Our target is the CXXX repeat peptide modification system protein from Clostridium, or possibly one domain of it.

Here is the target's sequence: MLGVLKVFKEKLGNLKLNEREEILMLLERKWALEELMDALDSQPYSDEEKKDLHIRIVADLEKNQVAYKKWMSDITEKYHWKIGDEARCKIDFNTSEIFIVQQSE

And here is the starting binder, a nanobody, numbered sequentially along its chain: QVQLVESGGGLVQAGGSLRLSCAASESISSGHAVGWFRQAPGPEREFVATIFIPRGRTYYRNSVKGRFTISRDNAKNTVYLQMNNMKPEDTAVYYCAATREIDFDPFQGYDYWGQGTQVTVSS

In silico complex, binder last:
Amino acid sequence: MLGVLKVFKEKLGNLKLNEREEILMLLERKWALEELMDALDSQPYSDEEKKDLHIRIVADLEKNQVAYKKWMSDITEKYHWKIGDEARCKIDFNTSEIFIVQQSE
Amino acid sequence: QVQLVESGGGLVQAGGSLRLSCAASESISSGHAVGWFRQAPGPEREFVATIFIPRGRTYYRNSVKGRFTISRDNAKNTVYLQMNNMKPEDTAVYYCAATREIDFDPFQGYDYWGQGTQVTVSS
């Protein structure tokens, strides 16, 4: 019998204002970097300029991802939440509720 | 459960304008992201624009930036896509999508989808 992967969403709790604002800044930075990456193909840069900009954008995205992982680690440790390594979060920025989304096996 | 209904699609000449509306059955004014996606003939639906409601920040696919504007009217529970200087490559079915909870990936995690509205740009 083959197993069926299922996406699971669970409320973990509520973020404090500073915690919510920290993740909001990281999210907005990610969106801005994705916009810059998308823009590279439509600009009149030389191949070398595109390569240089691409490397810089990727490096900044990696730094932002590291900061996101640290934020998740800090928040889950602070509140003693248990989450899987591949879990993603979703946040209701109106209520400050945080949810974990993960696949179960 | 939020229902989304798109309207305002149709046929327009290149260089022309259309305004799409996305009406929601419940309040989408707080804690939501609302976006527009489109699907031309071909395998993939592509991101067009989103409005990130906690701060009202907007994001656009680069090919529409400066030509398209996403906006909202909280009193009417409606999000708009104003499309100016339209080009034949803008021809697609346009979908409105929304979510209450924001994923860290800005192009996925939309829980609610409209049925789509056809936009055709003739040369």

Every structure and binding effect is a prediction, obtained by scoring modelled interfaces rather than by measurement.

Round one tries R55N+E101T+G109Y, and the result is a large predicted loss. In the starting binder, Arg55 in CDR2 forms salt bridges with the target's Glu21 and Glu28. In CDR3, Glu101 pairs with target Lys9, and the backbone of Gly109 hydrogen-bonds to target Lys90. The variant cannot be placed reliably. Neutralizing both charged side chains may be costly, but we cannot separate the mutations.

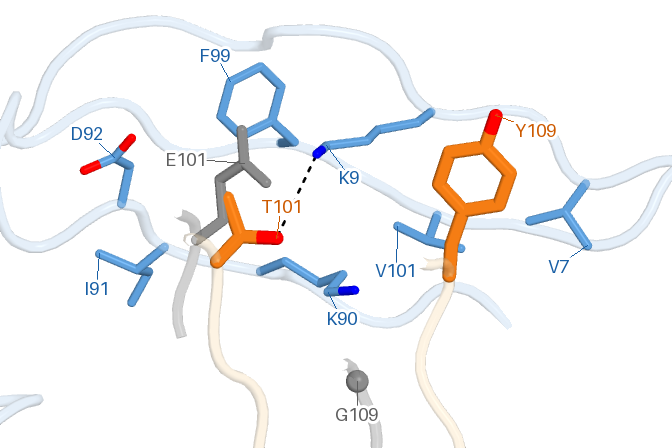
E101T and G109Y near target Lys9, Lys90 and Asp92, with old side chains gray, new ones orange and target residues blue. Throughout, dashed lines are the polar contacts of just the one model drawn; the discussion ignores those that don't recur across predictions.

Next comes R57L+I102E+F107W, which also scores far below the starting design. The binder's Arg57 and Phe107 only graze the target, whereas its Ile102 rests against target Leu27 and Phe93 and shares a backbone hydrogen bond with Ile91. No trustworthy arrangement emerges, though a charge in that hydrophobic spot is a plausible culprit.

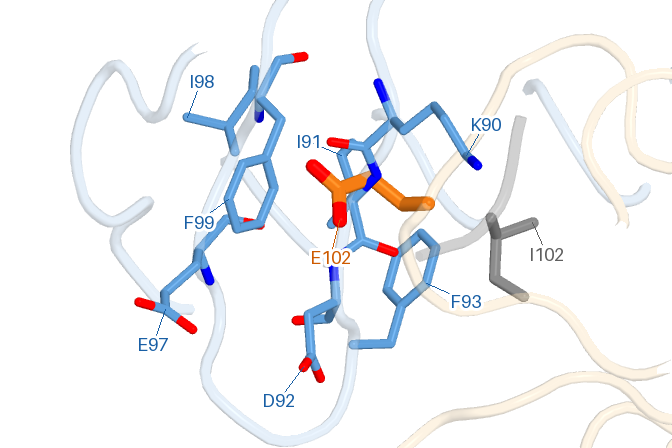
I102E laid onto the earlier pose, near target Ile91 and Phe93.

R100L+D111L, in round three, is predicted to impair binding. Replacing the binder's Asp111 removes a salt bridge to target Lys90, and the new leucine leans on target Arg88 instead. Position 100 remains marginal. The binder shifts, and its Glu101 loses target Lys9, so the cost may lie in disturbed charge pairing. The starting design remains the incumbent, our best so far.

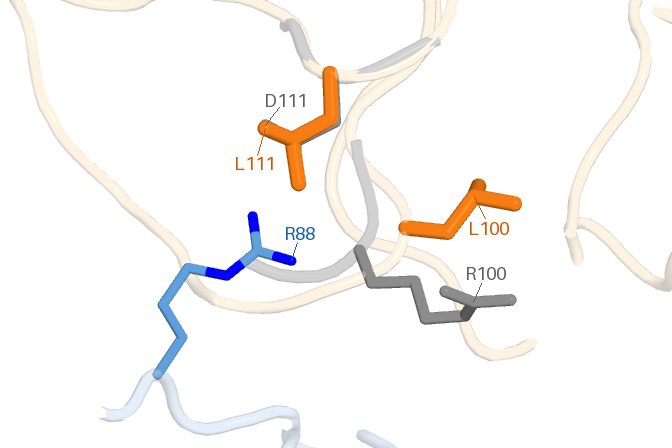
D111L and R100L with target Arg88, the old binder laid onto the new pose.

Round four brings V34I+D103G+P106L and a predicted gain. Binder position 34 makes no lasting contact either way, and Leu106 meets target Trp31 as the proline did. Gly103 gives up a salt bridge to target Arg88, but the binder's Ile102 and the backbone of Phe104 now engage Trp31, while framework Lys65 pairs with target Glu35. Perhaps a more flexible CDR3 settles better. All three mutations carry forward, with the credit undivided.

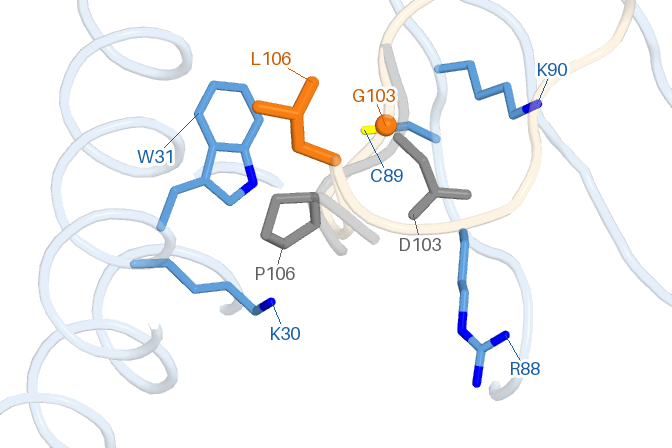
D103G and P106L beside target Trp31, Arg88 and Lys90.

On this new incumbent, E101V+D105M+L106V is predicted to impair binding severely. Removing the binder's Asp105 should relieve repulsion from target Glu34. But valine at 101 cannot pair with target Lys9, and valine at 106 has less reach toward target Trp31. The modelled placement is too uncertain to test these ideas.

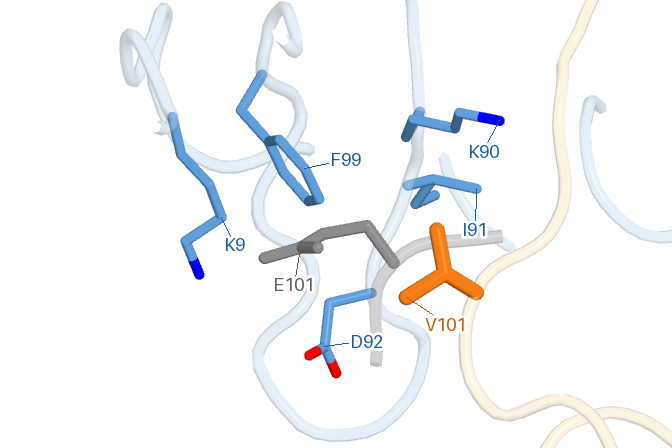
E101V among target Lys9, Lys90, Asp92 and Phe99.

With R100Q+G103F+D105P, round six scores about level with the incumbent. The binder shifts, and its Phe103 nestles against target Leu26, Leu27, Lys30 and Tyr68. Pro105 removes the repulsion from target Glu34. Meanwhile, binder positions 100 and 101 lose their salt bridges to target Asp92 and Lys9, respectively. New packing may offset lost pairing, and the incumbent stays.

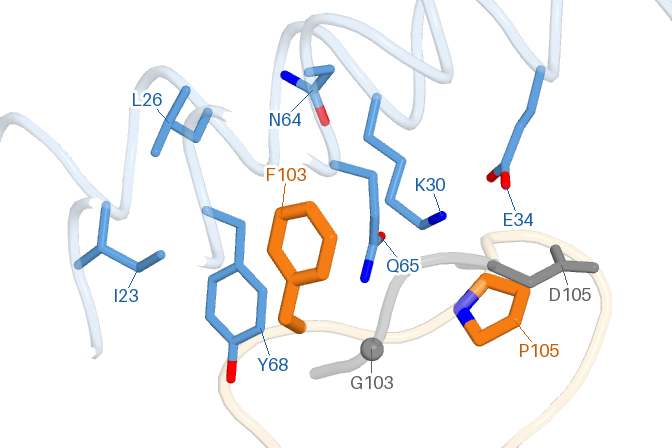
G103F and D105P near target Leu26, Lys30, Glu34 and Tyr68, the old binder laid onto the new pose.

Round seven tests G103S alone, for a large predicted loss. Serine contacts target Lys90, which glycine only brushed, but the binder's Phe52 and Pro54 come away from target Phe93. Size alone cannot explain this, since phenylalanine was just tolerated here alongside other mutations. The effect may depend on how the whole loop settles.

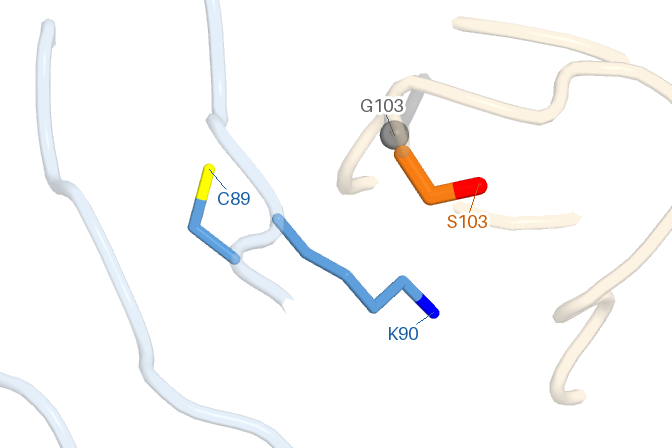
G103S next to target Cys89 and Lys90.

F104Q, in round eight, is predicted to improve binding. This CDR3 glutamine keeps the phenylalanine's contacts with target Leu27, Lys30 and Tyr68, along with its backbone hydrogen bonds. Its amide also adds a hydrogen bond to target Gln65, which a phenyl ring cannot offer. That probably helps, as may the easing of repulsion between binder Asp105 and target Glu34. Although binder Ser30 lets go of target Asn94, this is our new incumbent.

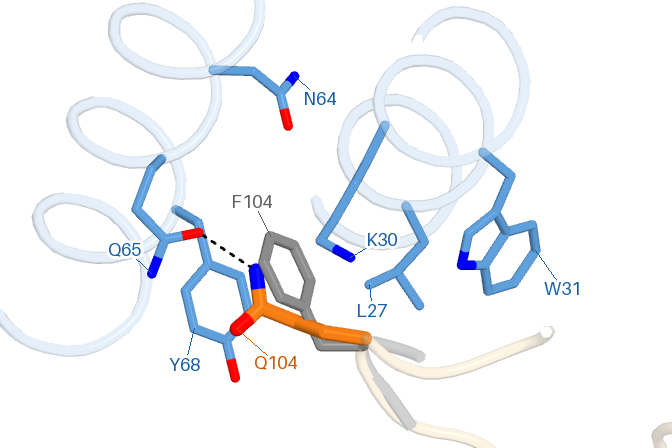
F104Q among target Leu27, Lys30, Gln65 and Tyr68.

Round nine turns to CDR2 with F52E+R55K, and scores far below the incumbent. The binder adopts a different pose, in which both positions lose target Leu24. Lys55 still pairs with target Glu28 but no longer with Glu21. Arginine's broad charged group probably spans those acids better, and glutamate seems a poor substitute for a ring on a hydrophobic patch.

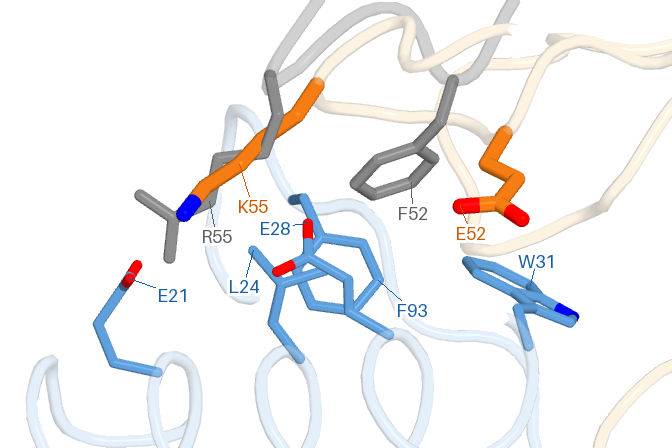
F52E and R55K facing target Glu21, Leu24, Glu28 and Trp31.

For E101Y+I102E+F107L, round ten returns a large predicted loss. The binder gives up the charge that pairs with target Lys9, puts an acid where Ile102 meets target Trp31 and Phe93, and loses the ring lying against Trp31 and Glu34. Any of these could matter, and there is no dependable pose to inspect.

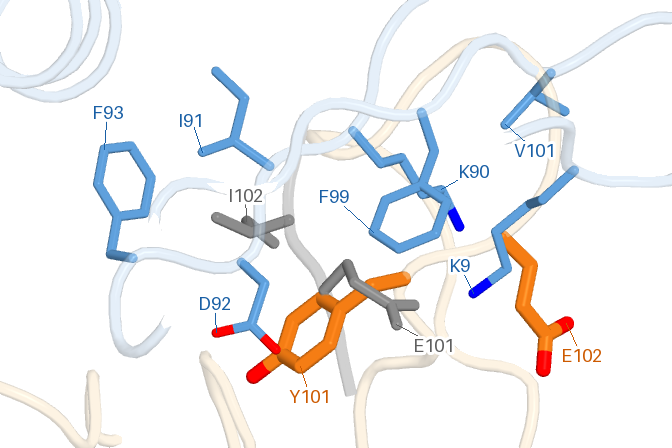
E101Y and I102E laid onto the earlier pose, near target Lys9, Ile91 and Phe93.

R57W+E101R, in round eleven, is predicted to impair binding sharply. Binder Arg57 only skims target Glu28. At 101, arginine might suit the nearby target Asp92, but it would also face Lys9 and Lys90, so repulsion is a reasonable guess. Again, the complex cannot be modelled with confidence.

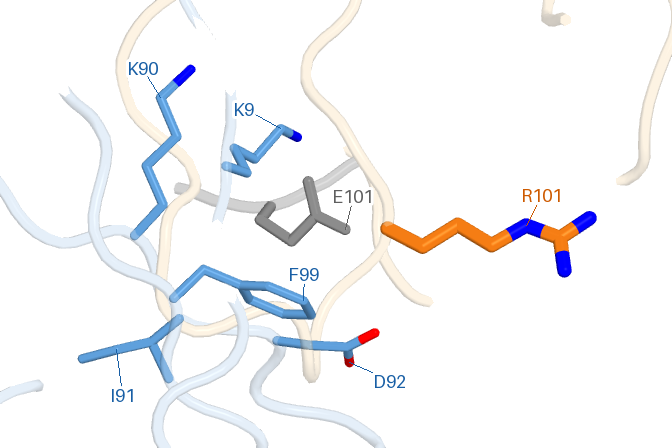
E101R laid onto the earlier pose, near target Lys9, Lys90 and Asp92.

Round twelve makes just I102L, and the predicted loss is large. The leucine leaves target Trp31 and Phe93 for Ile23 and Tyr68, and its backbone hydrogen bond moves from target Ile91 to Cys89. Binder Gln104 also loses its backbone bond to target Lys30. Hydrophobicity is evidently not enough: isoleucine's branching near the backbone may hold the loop in register with the target's strand.

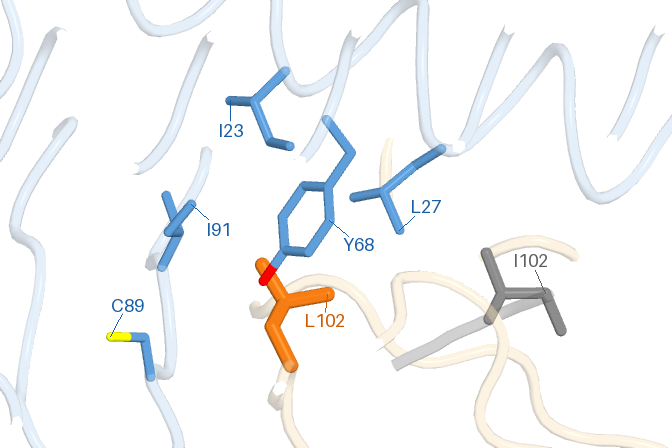
I102L near target Ile23, Tyr68, Cys89 and Ile91, the old binder laid onto the new pose.

In round thirteen, F52M+E101Q+G103I scores far below the incumbent. Binder Met52 keeps target Trp31 but loses Leu24. Gln101, similar to glutamate in shape but neutral, loses target Lys9 and retains only Lys90. Ile103 now contacts target Trp31, while its neighbor Ile102 no longer does. With so much disturbed, no single mutation can take the blame.

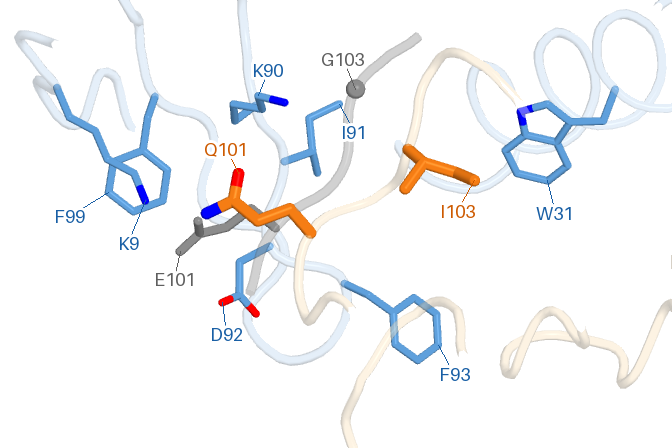
E101Q and G103I with target Lys9, Trp31 and Lys90.

H32S+R57K+D111W follows in round fourteen, with a large predicted loss. In CDR1, Ser32 keeps the hydrogen bond to the backbone of target Phe93 but lacks histidine's packing against Asp92 and Phe93. Binder position 57 stays peripheral, and Trp111 finds nothing to replace the salt bridge to target Lys90. Framework Asn62 also leaves target Asp38, suggesting a broader loosening.

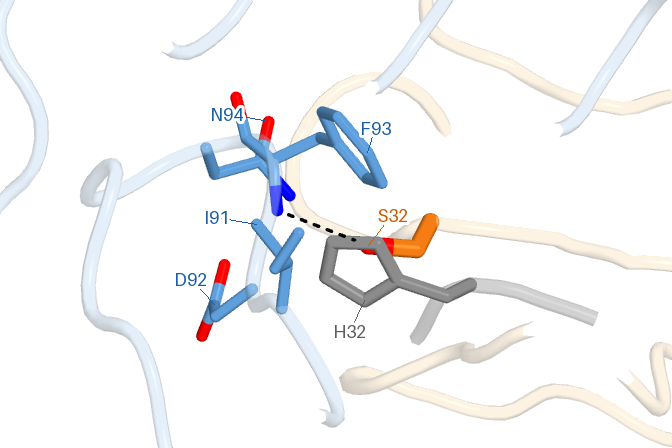
H32S beside target Asp92, Phe93 and Asn94.

Round fifteen, G103L+L106V+D111S, is predicted to impair binding greatly. The binder shifts, and its Leu103 reaches target Met72, Cys89 and Ile91. However, Val106 moves from target Trp31 to Leu27, Ser111 cannot keep the salt bridge to target Lys90, and binder Glu101 loses Lys9. The new hydrophobic contacts apparently do not repay those losses.

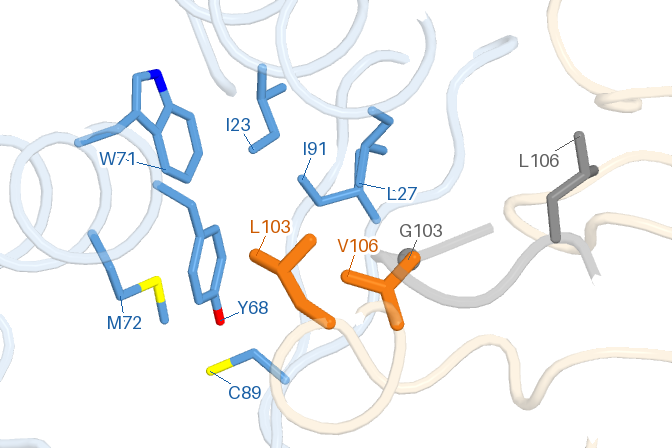
G103L and L106V near target Leu27, Tyr68, Met72 and Ile91.

F52L by itself, in round sixteen, scores below the incumbent. The binder's leucine still touches target Trp31 but no longer Leu24. That same contact vanished with glutamate and methionine, which suggests that the phenyl ring's breadth is what spans this patch.

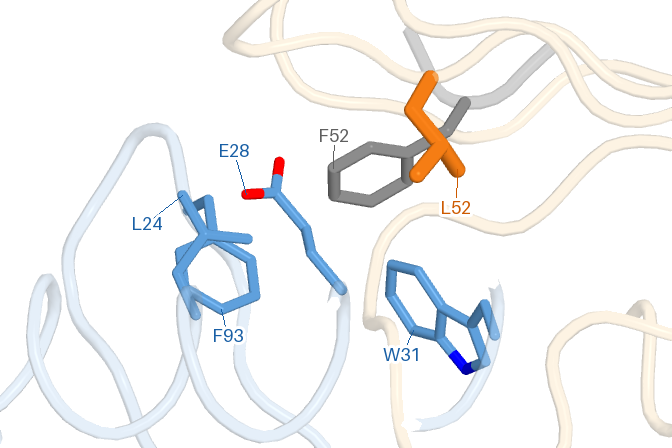
F52L among target Leu24, Trp31 and Phe93.

Round seventeen tries F52L+L106P, for a large predicted loss. Binder Leu52 again misses target Leu24. Pro106 still meets target Trp31, but the neighboring Phe107 loses both Trp31 and Glu34. Since F52L alone costs less, restoring proline seems harmful in this setting, perhaps by constraining CDR3.

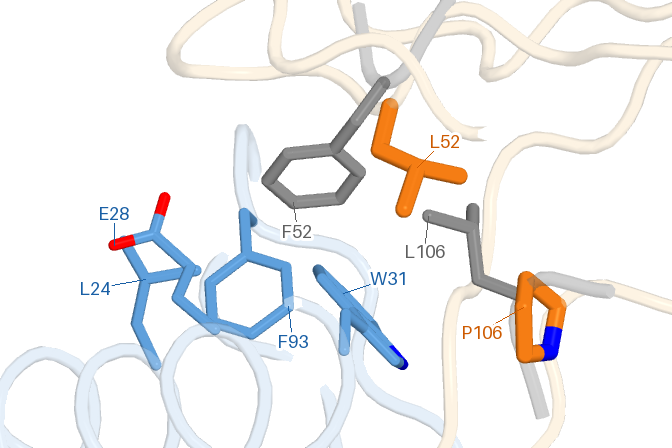
F52L and L106P around target Leu24 and Trp31.

G31F+H32N, in round eighteen, yields a predicted gain. The binder's Asn32 keeps the hydrogen bond to the backbone of target Phe93 and adds one to Asp92. Phe31 and Ser29 of the binder now hydrogen-bond to target Asn94 through their backbones, while the new ring shows no packing of its own. CDR1 seems better fitted to this polar loop, and both mutations enter the incumbent.

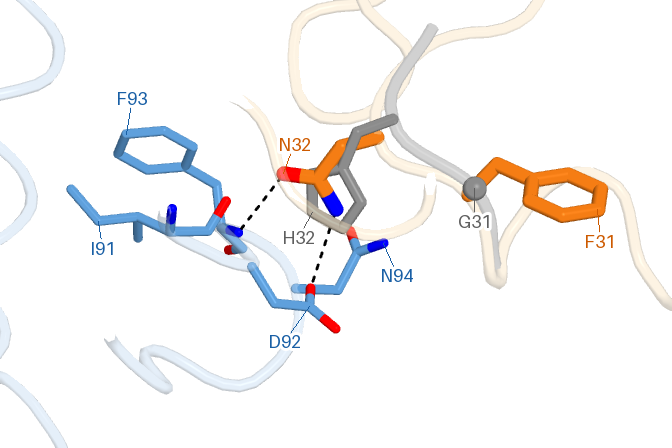
G31F and H32N alongside target Asp92, Phe93 and Asn94.

Round nineteen tests S29T, with essentially no predicted change. Threonine makes the same backbone hydrogen bond to target Asn94, so the extra methyl group probably matters little. The incumbent keeps its serine.

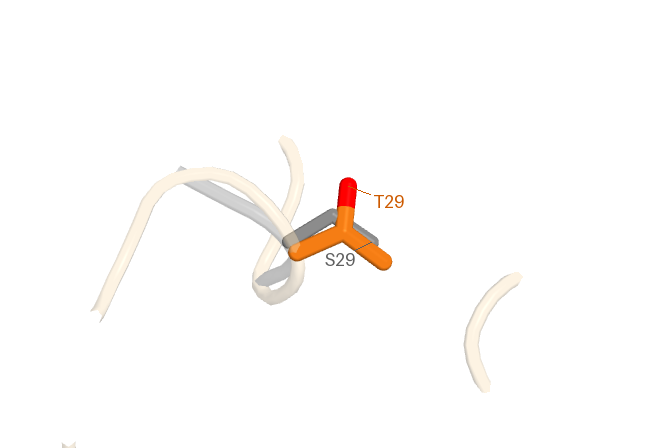
S29T, with no target residue close enough to be drawn.

The best design overall is therefore the one from round eighteen, carrying G31F+H32N+V34I+D103G+F104Q+P106L. It scores far above the start, and its interface is predicted with confidence.

Here is its sequence: QVQLVESGGGLVQAGGSLRLSCAASESISSFNAIGWFRQAPGPEREFVATIFIPRGRTYYRNSVKGRFTISRDNAKNTVYLQMNNMKPEDTAVYYCAATREIGQDLFQGYDYWGQGTQVTVSS

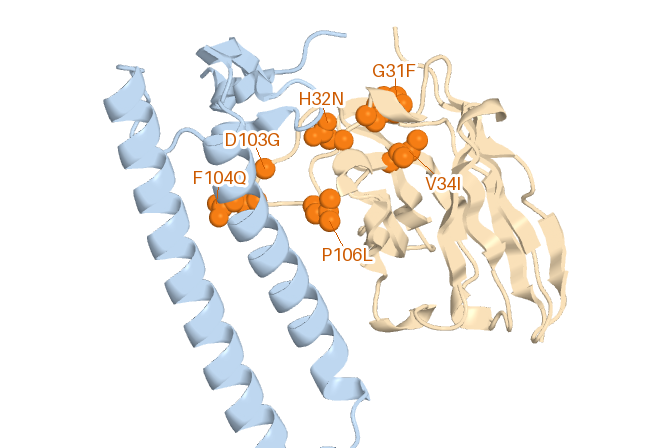
The whole final complex, with the target pale blue, the binder pale orange and the side chains that differ from the start as orange spheres.

So what does this target want? The predictions favor well-shaped hydrophobic side chains over its Leu24, Trp31 and Phe93. On the binder, that means an aromatic ring at 52 and isoleucine at 102, supported by Leu106 and Phe107 against Trp31.

Around that core, they favor matched charges: binder Arg55 for target Glu21 and Glu28, and binder Glu101 for target Lys9, although neither is tested alone. Amides suit the polar sites, with binder Gln104 reaching target Gln65 and binder Asn32, introduced together with Phe31, reaching target Asp92. The framework contributes too, through Asn62 at target Asp38 and Lys65 at target Glu35.

The predictions argue against leucine at binder positions 52 or 102, serine in place of Gly103, and a return to Pro106. Less directly, they discourage putting acids on the hydrophobic patch or replacing Asp111. Above all, they favor additions that leave CDR3 in register with target Ile91 and seated against Trp31.